Researcher: The target is a Rieske (2Fe-2S) protein from Pseudomonadota: MTVETTNGTWCVAVAMTDVAVDAPAACSVGQHEIAVYLVDGTYYATSNICTHASALLADGLMDGCEIECPLHNARFDIRTGEALSSPAEVDLETFMTRVVGTNVEVLIPS

The starting design is a 70-residue minibinder: DERAEFESFLRRVQERLRKLMEKLGFSPEDIEEILEYFRREASELSSMESLIALMKAMIRAILARAAAAR

Structure prediction before any mutation:
């Protein structure tokens, strides 16, 4: 029997060891391309697709709670998805995370 | 301009590697040695894809070295 929340389903995203400080990990869960980050001992997840260009955020430069797109100086807050670059930028989709065993799971909306 | 993007990203990567190593307590001598290695390896590259791969390898190596030194 599968128990799902009204807001989605928890899915395995990456192993905890795939993610380190300044070393995010990418994964695909269903139709979602996701980046998983470690910030101050907490795992966070956002869309891996930069809203500025077709670039992958897990390939970018991490600085504290900020991730910078490799192709442009577009910066986002990892914890909230907020676009930090000046205007016309679209916030990143974020996903709730949890640790189960040795894996980071993400909540995928239904 | 692809070359301008490559050069811009290369400078940003070097800057971030330096900051990471400073945060992790590497000596100035070790930092410059590691950055010189990065610059040599990067000088043979011409694509963003290869530079990103080098960056990721460098970050992982730096983190591993810091963990071993404790």
């Amino acid at each position: 029997m599968t128990v799902e929340t009204t807001n989605g389903t928890w899915c395995v995203a990456v192993a905890m060891t795939d993610v380190a400080v300044d070393a995010p990990a990418a994964c695909s869960v269903g139709q979602h391309e996701i980046a998983v980050y470690l910030v101050d001992g907490t795992y966070y997840a956002t869309s891996n697709i930069c809203t500025h260009a077709s670039a992958l955020l897990a390939d970018g430069l991490m600085d504290g709670c900020e991730i910078e797109c490799p192709l442009h100086n577009a910066r986002f807050d990892i914890r909230t998805g907020e676009a930090l670059s000046s205007p016309a930028e679209v916030d990143l989709e974020t996903f709730m995370t949890r640790v189960v065993g040795t894996n980071v799971e993400v909540l995928i909306p239904s | 301009d692809e070359r301008a993007e490559f050069e811009s990203f290369l400078r940003r990567v070097q800057e971030r590697l330096r900051k990471l190593m400073e945060k992790l307590g590497f000596s100035p001598e070790d930092i410059e040695e590691i950055l010189e290695y990065f610059r040599r390896e990067a000088s043979e590259l011409s694509s963003m894809e290869s530079l990103i791969a080098l960056m990721k390898a460098m970050i992982r190596a730096i983190l591993a070295r810091a963990a071993a030194a404790r």

What is the site like?

Modeller: It is mostly loops, with short stretches of helix and strand. The target's L61, P70 and L71 offer a hydrophobic patch, flanked by the acidic D18, D22, D59, D63 and E68. The binder meets it with F9, R12 and R16 on helix 1, and M48, I52, M55, K56 and R60 on helix 3. Every structure and binding outcome here is a prediction, with no measurement behind it.

Researcher: Round 1 makes F9M and R12E in helix 1. What happens?

Modeller: The pair is computed to be strongly unfavorable, with no reliable pose. F9 normally rests on the target's L61 and P70, while R12 forms a salt bridge with E68 and hydrogen bonds to the backbone of C69 and P70. Glutamate cannot donate those bonds and may repel E68, though either substitution could be responsible.

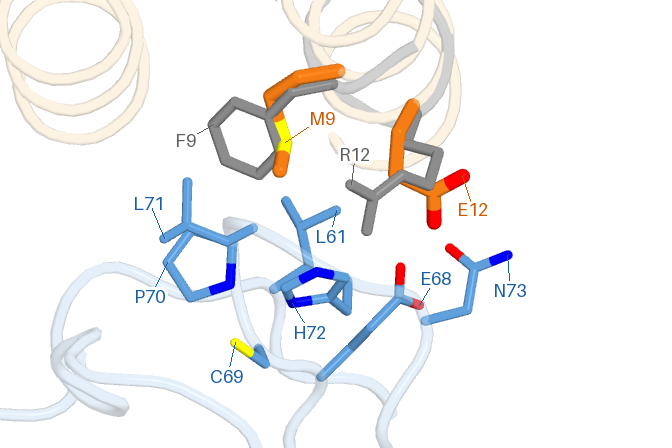
R12E and F9M overlaid on the earlier pose near target L61, E68 and P70, with old side chains gray, new ones orange and target residues blue. Throughout, dashed lines are the polar contacts of just the one model drawn; a bond that most other predictions lack is treated as absent in the text.

Researcher: Round 2 tries I59T in helix 3.

Modeller: It is predicted to bind more tightly and becomes the baseline. Isoleucine only grazes the target's D22 and A23, whereas threonine settles against D22. A smaller, polar group plausibly suits that acidic neighbor. The gain comes despite the binder's M48 losing touch with the target's P70 and L71.

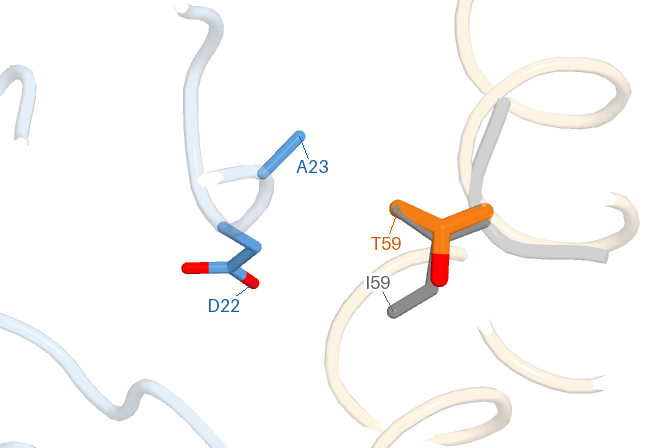
I59T beside target D22 and A23.

Researcher: How about F9W, K56R and T59I in round 3?

Modeller: Together they are computed to be highly unfavorable, and the placement becomes uncertain. Tryptophan may crowd the target's L61 and P70, and arginine changes the geometry of the charge that pairs with its D59. T59I also reverses the previous gain. Their effects cannot be separated.

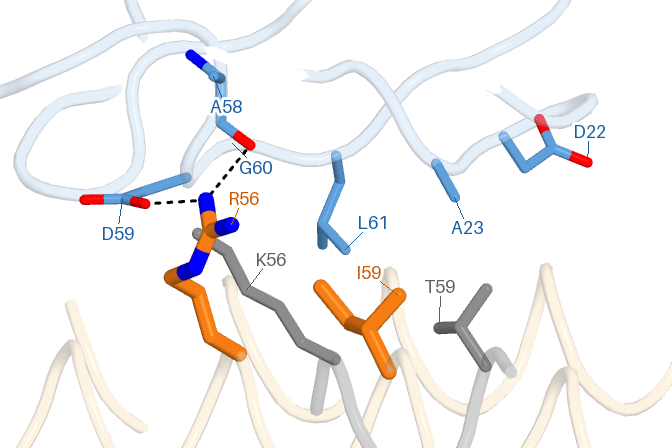
K56R and T59I near target D22, A23 and D59.

Researcher: Round 4 combines M55L and K56H, both in helix 3.

Modeller: This variant is predicted to bind far more weakly, without a trustworthy pose. In the baseline, M55 touches the target's L61 and K56 forms a salt bridge with its D59. Histidine is shorter and mostly neutral, so losing that pairing is a plausible cause, although leucine may contribute.

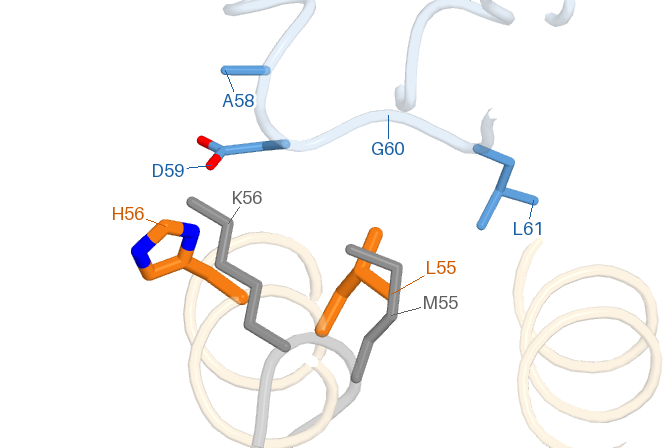
K56H and M55L near target D59 and L61.

Researcher: And R16V alone, in round 5?

Modeller: That is computed to be very unfavorable, leaving no dependable pose. The baseline's R16 lies along the target's L61 and D63, hydrogen bonds to the L61 backbone and forms a salt bridge with E68. Valine probably lacks the reach, and it has no charged tip.

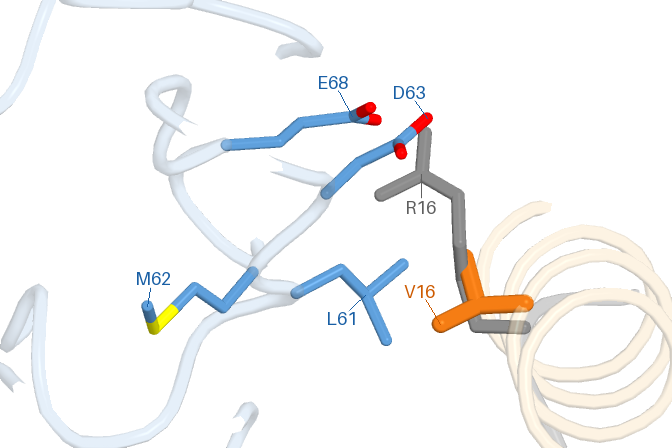
R16V near target L61, D63 and E68.

Researcher: Round 6 brings M55N and R60W.

Modeller: The pair is computed to be favorable and joins I59T in the baseline. Tryptophan trades R60's hydrogen bond to the target's D18 backbone for contact across D18, A20 and A23. N55 only skims the target's G60 and L61, less contact than methionine makes, but the binder's V13 now reaches L61 and its M48 regains P70. The broad ring looks useful against small alanines, though neither substitution is tested alone.

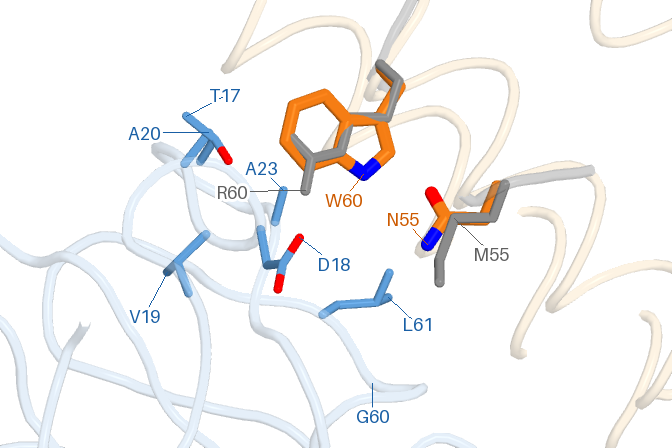
R60W and M55N near target D18, A20, A23 and L61.

Researcher: What do F9K and R12L do in round 7?

Modeller: Binding is predicted to be much weaker, and no convincing pose emerges. Lysine brings a charge to where F9 covers the target's L61 and P70. Leucine cannot reproduce R12's polar bonds to the target's E68, C69, P70 and, in this baseline, N73. Either mismatch might suffice.

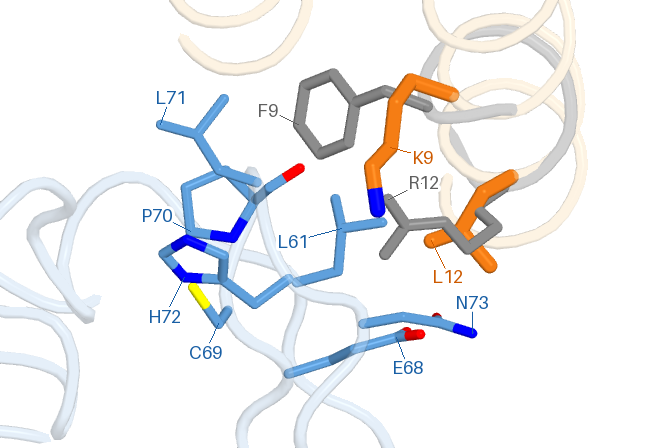
R12L and F9K overlaid on the earlier pose near target L61, E68, P70 and N73.

Researcher: Round 8 is R16L.

Modeller: It is computed to be strongly unfavorable, again with an uncertain placement. Here R16 lies against the target's L61, M62 and D63 without a salt bridge. Since neither valine nor leucine replaces it, I infer that its length, or its charge near an acidic surface, matters more than hydrophobicity.

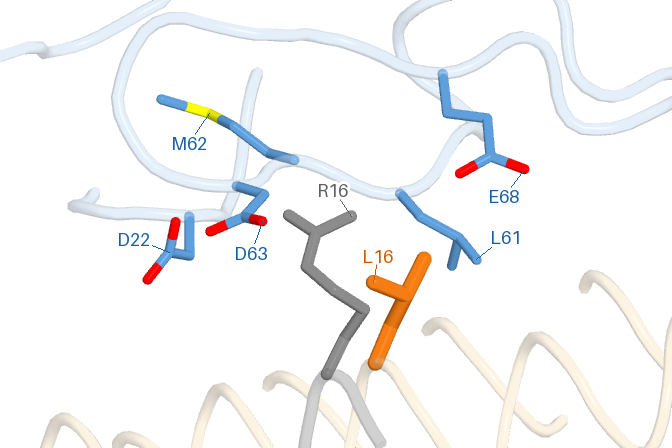
R16L near target L61, M62 and D63.

Researcher: What about T59R in round 9?

Modeller: The design is predicted to bind far more weakly. Yet where threonine now only brushes the target's D22 and A23, arginine lies against D22, forms a salt bridge with it and hydrogen bonds to its backbone. The binder's V13 does lose the target's L61, but the contacts do not explain so large a setback.

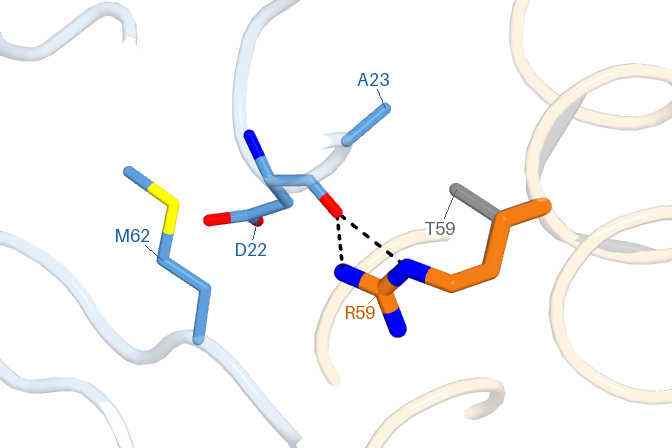
T59R beside target D22, A23 and M62.

Researcher: Round 10 makes F9M, R12W and W60V.

Modeller: The combination is computed to be highly unfavorable and yields no reliable pose. It removes F9's ring from the target's L61 and P70, R12's charge from E68, and W60's broad cover from D18, A20 and A23. No single loss can be blamed.

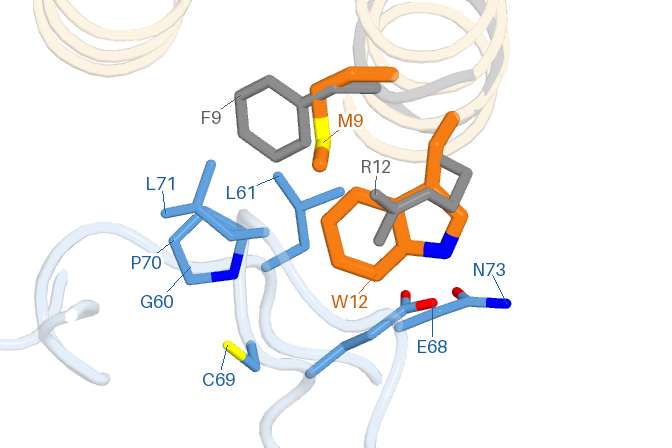
R12W and F9M overlaid on the earlier pose near target L61, E68 and P70.

Researcher: Round 11 has V13A, L20Q and K23R, all in helix 1.

Modeller: These are predicted to tighten binding, and all are carried into the baseline. R23 keeps lysine's salt bridge with the target's D22 and adds one with D63, while Q20 offers D22 a polar neighbor in place of leucine. A13 largely withdraws from the target's L61, which the binder's R12 now touches. W60 gains the target's V19, and M48 loses P70. A better match to the acidic edge is plausible, but the credit belongs to the set.

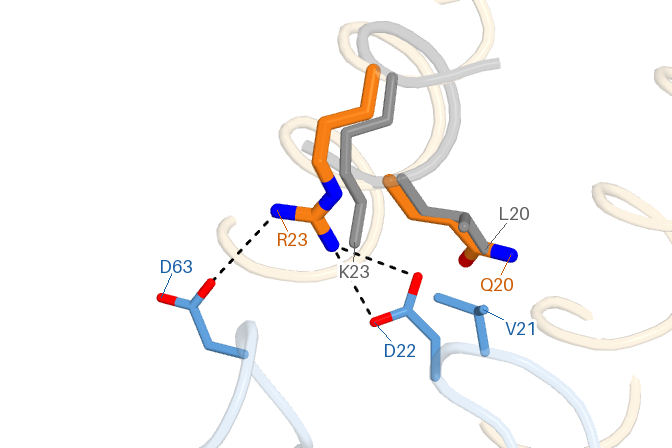
K23R and L20Q near target D22 and D63.

Researcher: How do M48W, I52H and N55M fare in round 12?

Modeller: They are computed to be very unfavorable. Locally little is lost: W48 still meets the target's L71, H52 keeps D59 and P70, and M55 regains L61. The binder's R16 even gains a hydrogen bond to the target's M62 backbone. However, R12 loses the target's L61 and its bonds to the C69 and P70 backbone. Bulkier residues on helix 3 may be disturbing the fit of helix 1.

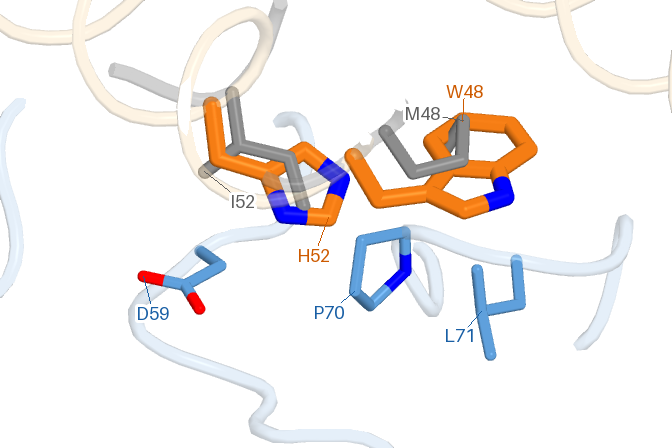
I52H and M48W near target D59, P70 and L71.

Researcher: Round 13 pairs R16I with T59N.

Modeller: Much weaker binding is predicted. I16 touches the target's L61 and D63 but gives up the salt bridge that R16 now makes with D22, and N59 has less contact with D22 than threonine. R12's bonds to the target's C69 and P70 backbone also vanish, as does R23's bridge to D63. This fits the other substitutions at binder position 16, although T59N may share the blame.

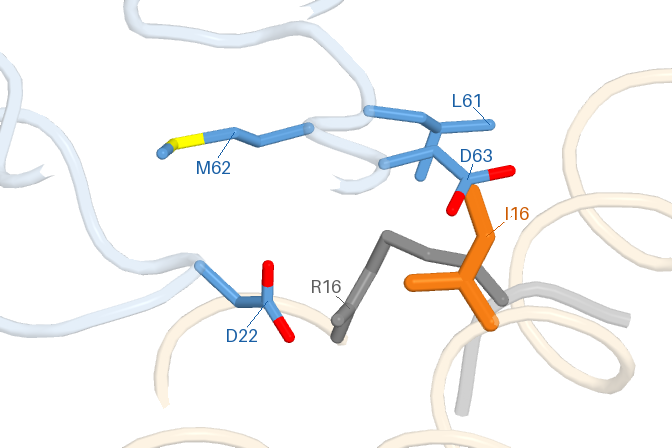
R16I near target D22, L61 and D63.

Researcher: And R12A, K19L and M48N in round 14?

Modeller: That set is computed to be strongly unfavorable, with no credible placement. Alanine removes R12's whole polar network, leucine cannot keep K19's salt bridge to the target's D63, and asparagine is a polar substitute for M48 against its L71. Each could contribute.

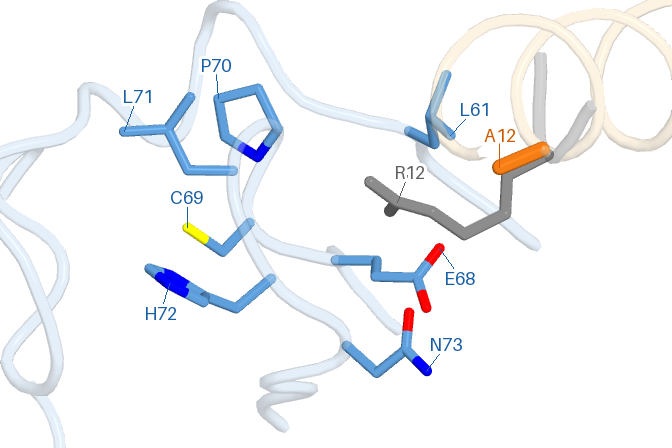
R12A overlaid on the earlier pose near target E68, C69, P70 and N73.

Researcher: Round 15 tries F9M with I52K.

Modeller: The variant is predicted to bind far more weakly, and its pose is uncertain. F9 and I52 both rest on the target's P70, with F9 also on L61 and I52 on D59. Lysine might seem suited to that aspartate, but the pair probably spoils the hydrophobic cover over the proline.

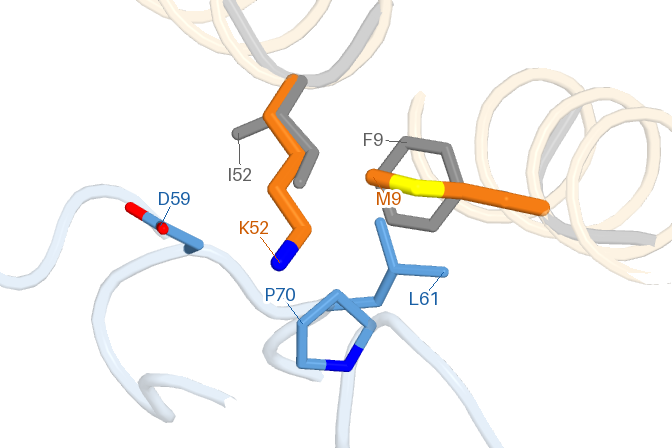
F9M and I52K overlaid on the earlier pose near target D59, L61 and P70.

Researcher: What does T59W do in round 16?

Modeller: It is computed to be highly unfavorable, without a dependable pose. Threonine sits against the target's D22, where tryptophan may be too large. Isoleucine and arginine also fare worse than threonine in single substitutions, suggesting a preference for something compact and polar.

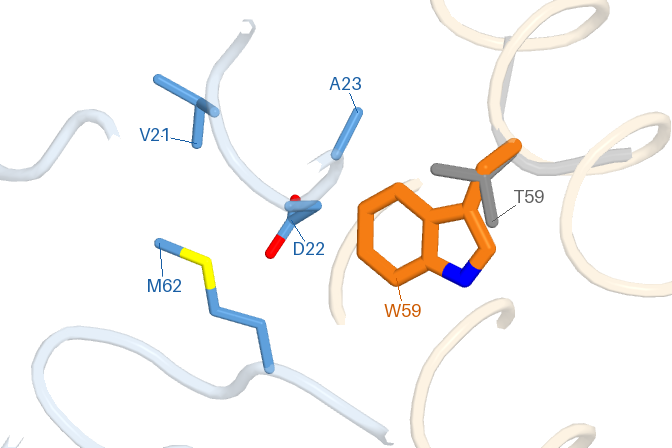
T59W overlaid on the earlier pose near target V21, D22 and A23.

Researcher: Which design comes out best overall?

Modeller: The round 11 baseline, carrying V13A, L20Q, K23R, M55N, I59T and R60W. It is predicted to bind far more tightly than the start, with a confidently modelled interface.

Its sequence is: DERAEFESFLRRAQERLRKQMERLGFSPEDIEEILEYFRREASELSSMESLIALNKAMTWAILARAAAAR

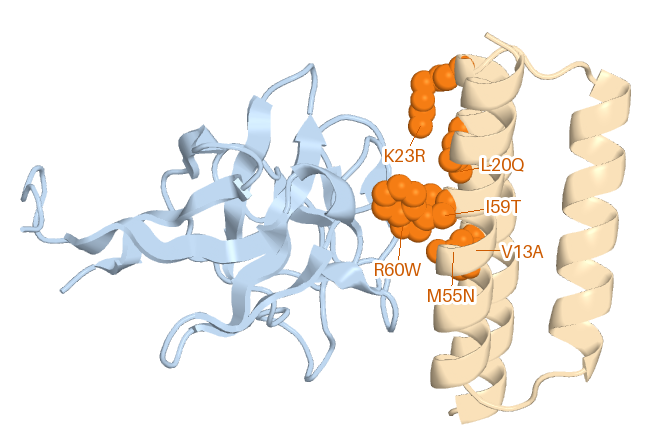
The final complex, with the target pale blue, the binder pale orange and side chains that differ from the start as orange spheres.

Researcher: So what does this target want from a binder?

Modeller: The predictions favor hydrophobic cover at the center, ringed by positive charge. The binder's F9, I52 and M48 cover the target's L61, P70 and L71, while R12 pairs with E68 and hydrogen bonds to N73 and the C69 and P70 backbone. On the acidic rim, the binder's R16, K19 and R23 engage D22 and D63, with the polar Q20 alongside, and K56 pairs with D59. A compact T59 suits the target's D22, and the aromatic W60 spans its D18, V19, A20 and A23.

The clearest things to avoid are shorter hydrophobic residues at binder position 16 and large ones of either polarity at 59, even when they add a salt bridge. The predictions also favor keeping F9, R12, M48, I52 and K56, although these are only ever changed in combination.